# Designing a minibinder against a DUF5615 domain-containing protein from Bacillota

Target sequence: MKFLVDVCAGGRLSAWLATAGHDVQEVRNRDRCMPDEQVMEWAVKEKRIIITADKDFGELSVARGQRHFGIIRLPDVPFALRTYLLGKVLERQVYISYLEEGSIITVSSRRIRVRKFNHLG

Starting binder: NRNRPLSKREKADLYEDTHALLERAKAKTKSPALKARIDRMIPDLANAYLDGDQQGMYRLMDEARAVN

Nothing here has been measured in the lab: the structures are computed, and each effect is judged by how a structure prediction model rates the interface.

## 1. H19F

H19F is expected to reduce affinity. In the starting design, H19 on the binder's first helix rests against the target's A80. With phenylalanine there, the model cannot place the binder reliably. An aromatic ring seems a reasonable partner for alanine, so the old contact does not explain the loss. The starting design remains the baseline.

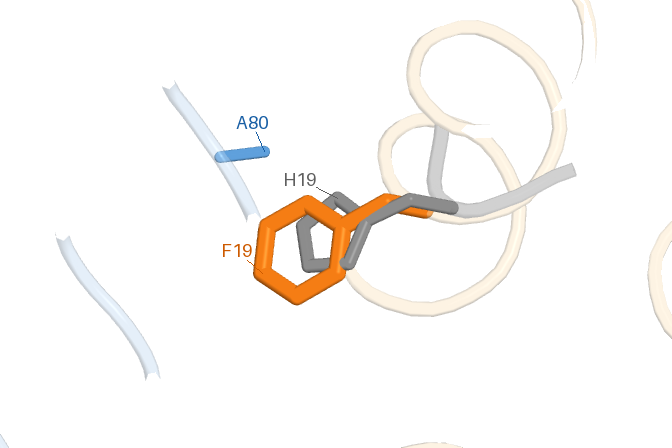
H19F beside target A80, with the old side chain in gray, the new one in orange and the target in blue. In every panel, a dashed line is a polar contact in that particular model; the text counts only contacts that most of the models share.

## 2. H19F+P43Q+N47E

Predicted binding is reduced for H19F+P43Q+N47E. The binder is placed this time, with F19 against the target's A80. On the second helix, Q43 brushes target Y84 and K88, where proline only brushed Y84. N47 had leaned on the target's R110, but E47 finds no lasting partner despite its complementary charge. That lost contact may contribute, though the three effects cannot be separated. The baseline stays.

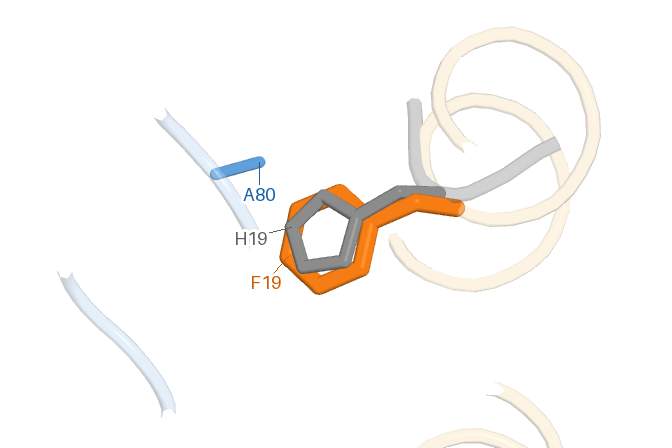
The H19F substitution and target residue A80.

## 3. K28E

With K28E, predicted binding is essentially unchanged. Neither lysine nor glutamate at this position on the first helix keeps up any contact with the target, which is probably why a full charge reversal matters so little. The substitution is not carried forward.

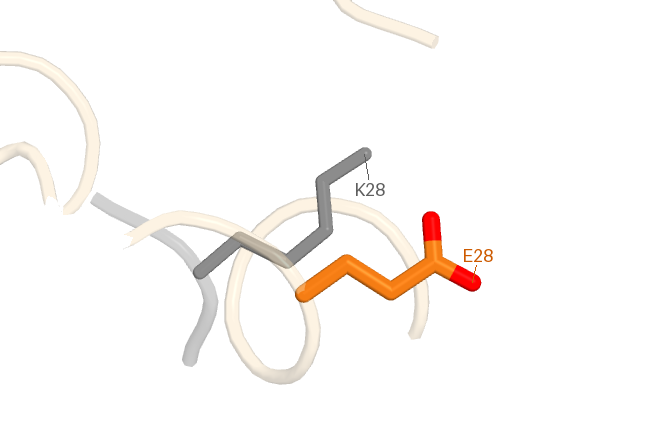
K28E, with no target residue near enough to be drawn.

## 4. Y49H

The modelled interface deteriorates sharply with Y49H. Y49, on the binder's second helix, covers a hydrophobic patch formed by the target's V77, P78 and L81, and the mutant has no dependable docking position. Histidine is smaller and more polar, and it presumably cannot replace the broad face of the tyrosine ring. Y49 stays.

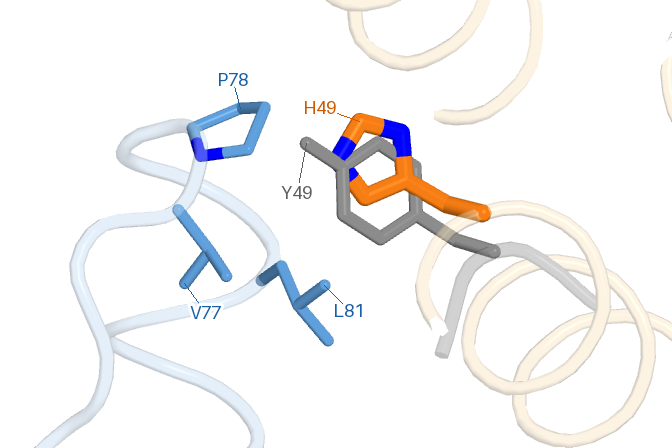
Y49H with target residues V77, P78 and L81.

## 5. H19L+A46W+Y49M

H19L+A46W+Y49M is expected to reduce affinity greatly. In the baseline, binder H19 meets target A80, A46 meets Y84, and Y49 meets V77, P78 and L81. The mutant cannot be docked with any certainty. All three replacements are hydrophobic, so shape is a likely problem: tryptophan needs far more room than alanine, and methionine lacks the flat ring of tyrosine. No one substitution can be singled out, and none is kept.

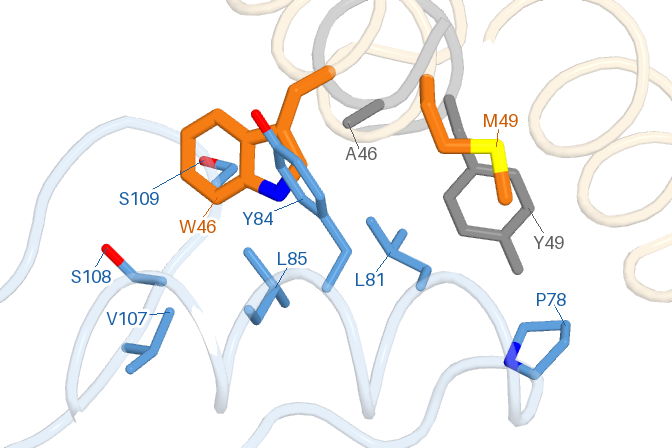
A46W and Y49M with target residues P78, L81, Y84, L85, V107, S108 and S109.

## 6. Y15A

Y15A improves predicted binding. The tyrosine on the first helix lay across the target's P78, A80 and L81, whereas alanine only grazes P78 and L81, and the binder settles into a different position. Binder H19 and L45 now reach target L81, and A46 moves from Y84 to S109. In exchange, Y49 lets go of L81 and binder K8 loses its salt bridge to D76.

My reading is that the bulky tyrosine holds the binder away from a better fit, so a residue can touch the target extensively and still be in the way. This mutant becomes the baseline.

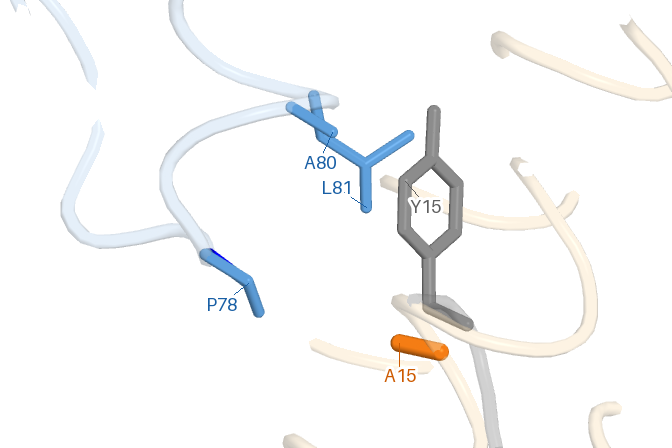
Y15A with target residues P78, A80 and L81.

## 7. L50Y

Predicted binding falls steeply with L50Y. In the shifted arrangement, L50 on the second helix sits against P75 and V77 in a target loop. With tyrosine, the model finds no convincing placement. Leucine suits these small nonpolar side chains, and a longer, rigid ring with a hydroxyl at its tip probably does not fit. The baseline keeps L50.

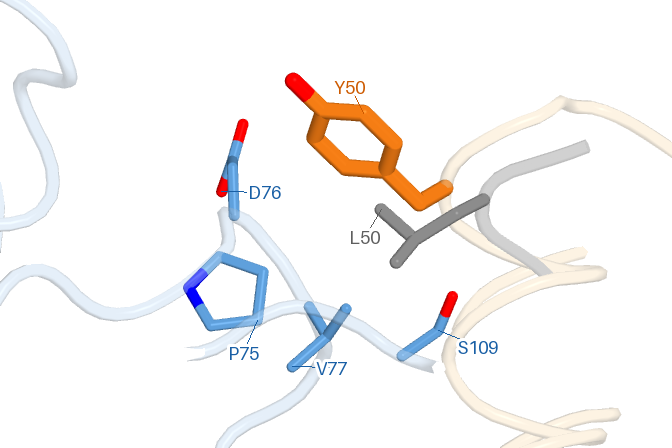
L50Y with target residues P75, D76, V77 and S109.

## 8. D39L

For D39L, the modelled interface deteriorates. Binder D39, on the second helix, makes only glancing contact with the target's Y84, and leucine does no more. The contacts therefore offer little explanation. Perhaps this marginal position prefers a polar group, since leucine gives up a charge without gaining real hydrophobic contact. D39 is retained.

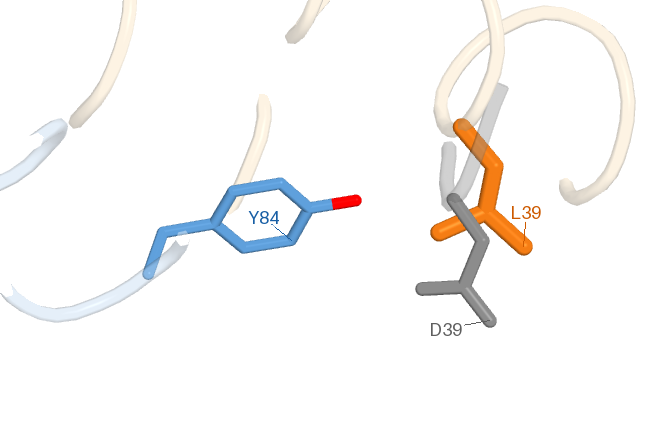
D39L beside target Y84.

## 9. A46S

A46S is expected to reduce affinity. Alanine and serine both lie against the target's S109, so the contact pattern does not reveal the cause. The hydrophobic target residues V77, L81 and L85 are nearby, and a hydroxyl may be costly to bury there without a hydrogen-bond partner. Serine also favors a helix less than alanine does. The baseline is unchanged.

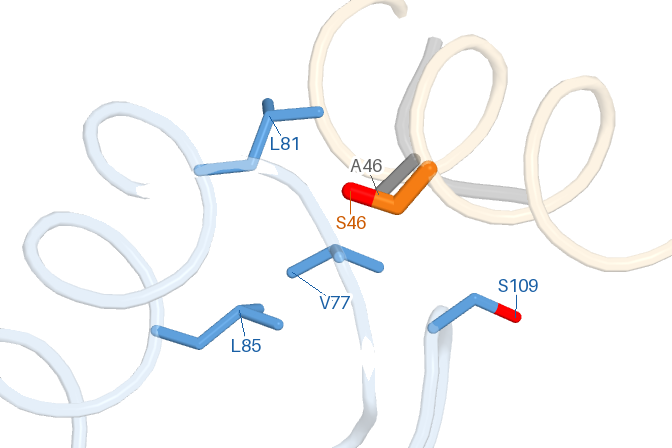
A46S with target residues V77, L81, L85 and S109.

## 10. E16K

E16K brings a large drop in predicted binding. E16, on the first helix, lies against the target's P78 and A80 and hydrogen-bonds to the backbone of F79 and A80. These residues begin a helix, where exposed NH groups welcome a carboxylate.

Lysine cannot accept those bonds. It forms a salt bridge with target D76 instead, keeping contact with P78, and the binder shifts. Binder H19 trades A80 and L81 for P78, I42 leaves Y84, and K11 arrives at S109, close to the like charge of R110. The new salt bridge appears to be poor compensation for the backbone anchor, and E16 stays.

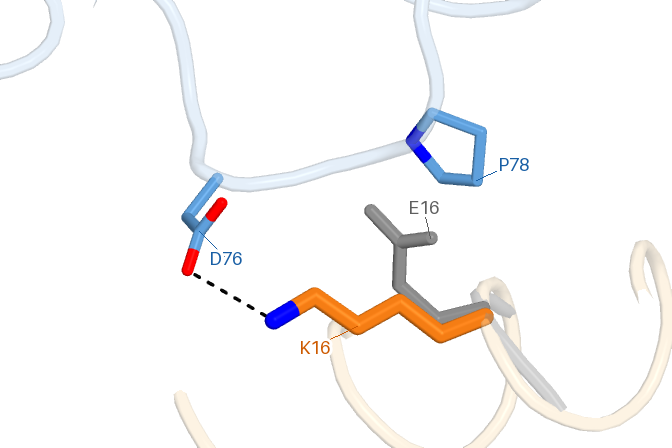
E16K with target D76 and P78, the old binder superimposed on the new pose.

## 11. H19F+P32E+P43Q

The modelled interface improves with H19F+P32E+P43Q. F19 keeps the histidine's contacts with target A80 and L81 and extends to Y84. Position 32 stays clear of the target as either residue, while the light contacts of position 43 move from Y84 and S109 to S109 and R110. Binder D39 gains a hydrogen bond to Y84 and a salt bridge to K88, although binder K26 also comes near that positive charge.

H19F was unfavorable alone in the starting design. The space opened by Y15A, one helical turn away, may now let the ring fit, but replacing two prolines could also adjust the second helix. The credit cannot be divided, and all three substitutions enter the baseline.

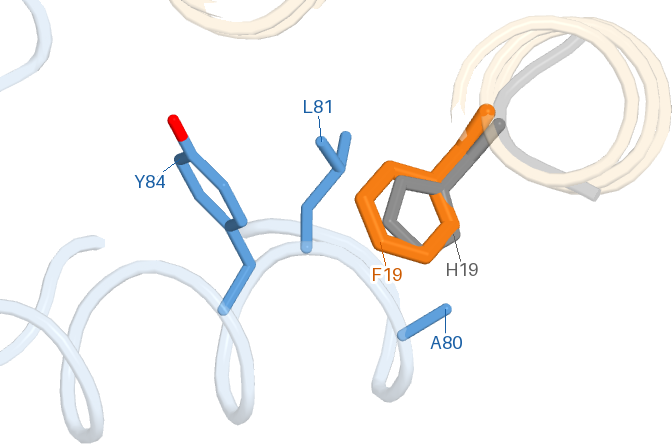
H19F with target residues A80, L81 and Y84.

## 12. Q55A

Q55A makes no appreciable difference to predicted binding. The position is on the binder's third helix and does not engage the target with either side chain, so there seems to be little to gain or lose. The baseline keeps glutamine.

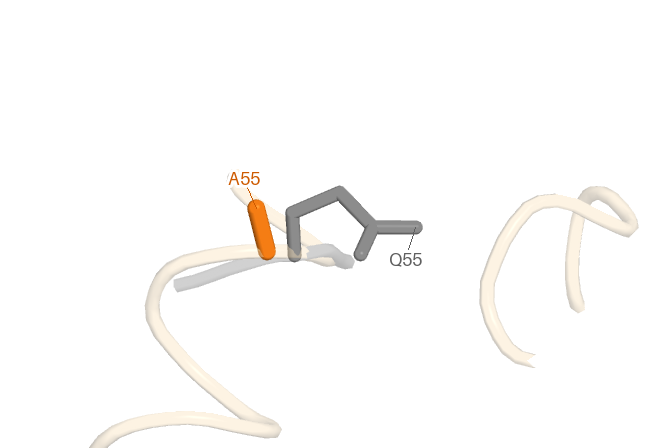
Q55A, which has no target residue close enough to show.

## 13. E16D+F19I+A46Y

Predicted binding is much reduced for E16D+F19I+A46Y. The shorter D16 still touches target A80 and bonds to its backbone, but loses P78 and the bond to F79. I19 holds A80 and L81 without reaching Y84. Y46 spreads over target V77, L81, L85, S108 and S109 and hydrogen-bonds to the S109 backbone.

Binder Q43 also gains a bond to that backbone, and A12 meets P78. However, L45 loses L81, and N47 loses its contact and hydrogen bond with S109. The tyrosine may be displacing its neighbors, though the weaker anchoring at 16 or the missing ring at 19 could matter as much. The mutant is dropped.

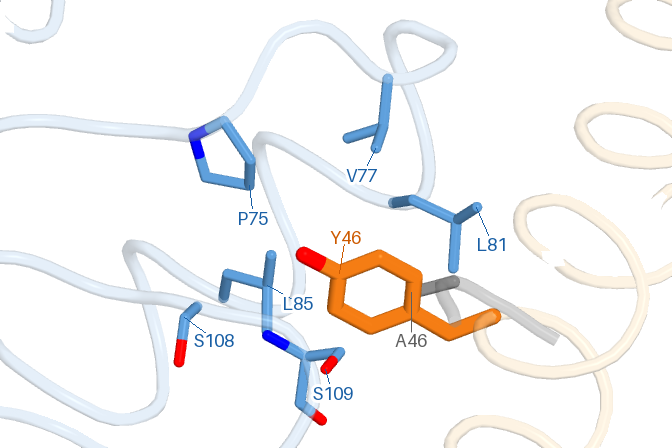
A46Y with target residues P75, V77, L81, L85, S108 and S109.

## 14. L45H

L45H is expected to reduce affinity substantially. L45, on the second helix, has rested against the target's L81 since Y15A moved the binder. With histidine, the predicted placement becomes unreliable. A polar ring is probably a poor match in both shape and chemistry for a leucine-to-leucine contact. L45 remains.

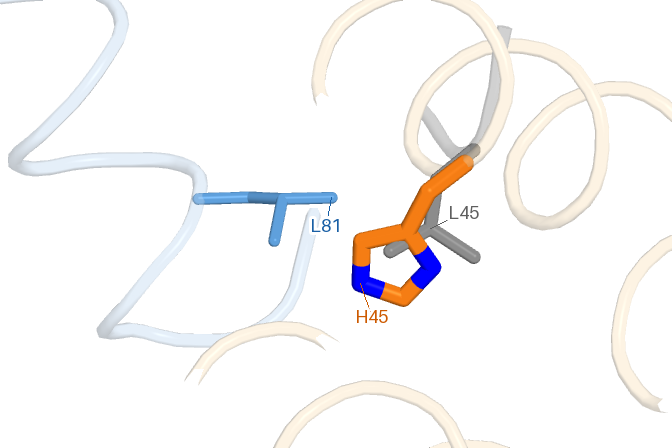
L45H next to target L81.

## 15. N47E

N47E is expected to enhance affinity. Binder N47 lies against the target's S109 and hydrogen-bonds to it. Glutamate gives this up for a salt bridge with R110, which suits its longer reach and negative charge. In mutant 2, the same residue found no partner, so its value seems to depend on how the rest of the binder positions the second helix. E47 joins the baseline.

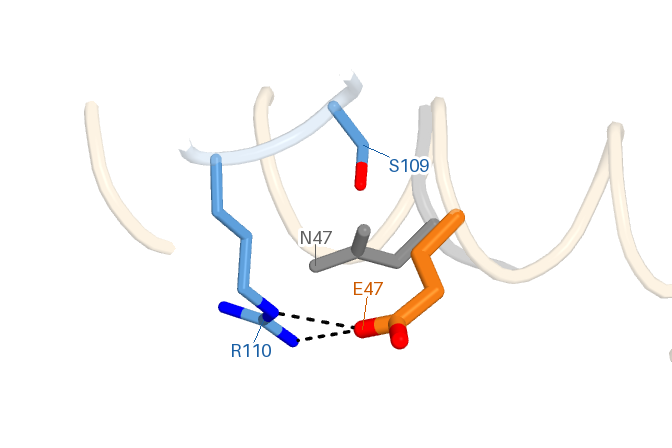
N47E with target residues S109 and R110.

## 16. L45I+E47K+Y49I

With L45I+E47K+Y49I, the modelled interface deteriorates severely. The substitutions alter the binder's contact with target L81, its salt bridge to R110, and its cover over V77 and P78, respectively. No trustworthy complex emerges. Lysine would be expected to repel R110, and the β-branched isoleucines may fit poorly where leucine and tyrosine sat, but their separate costs are unknown. The baseline stands.

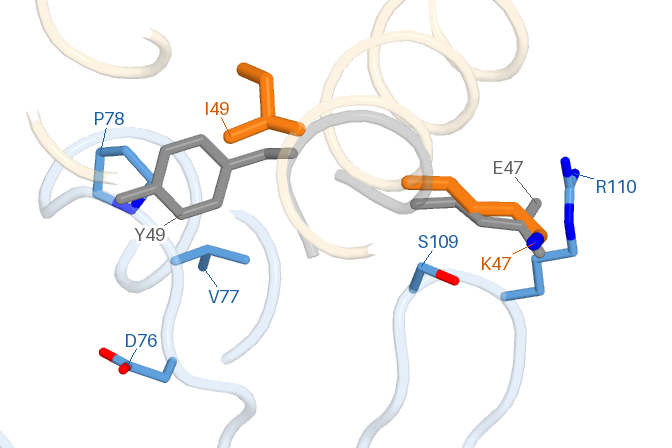
Y49I and E47K with target D76, V77, P78, S109 and R110, the mutant superimposed on the earlier design's pose.

## The resulting design

The best design is mutant 15, which carries Y15A+H19F+P32E+P43Q+N47E. Its interface is predicted with confidence and is rated far above that of the starting design.

Final binder: NRNRPLSKREKADLAEDTFALLERAKAKTKSEALKARIDRMIQDLAEAYLDGDQQGMYRLMDEARAVN

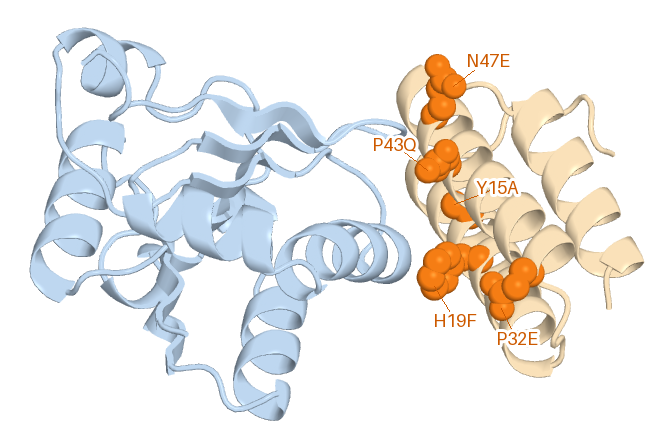
The whole final complex, with the target in pale blue, the binder in pale orange and the side chains that differ from the start as orange spheres.

## What this target wants from a binder

The predictions favor a binder that covers the target's hydrophobic stretch from P75 to Y84 with well-fitted side chains. Binder L50 meets P75, D76 and V77, Y49 covers V77 and P78, L45 meets L81, and I42 meets Y84. Phenylalanine at 19 spans A80, L81 and Y84, though it appears in improved designs only alongside other substitutions, including Y15A. Alanine is preferred at 15, where less bulk seems to permit a better fit, and at 46, against S109.

Acidic side chains supply the favored polar contacts. Binder E16 hydrogen-bonds to the target backbone at F79 and A80, and D39 bonds to Y84. D44 and E47 form salt bridges with R110, while Q43 lies against S109 and R110.

The predictions argue against lysine at 16, histidine at 45 or 49, tyrosine at 15 or 50, serine at 46 and leucine at 39. Large aromatics at 46 and lysine at 47 also look unfavorable, although they were tested only in combinations. Substitutions away from the target, at 28 and 55, make little predicted difference.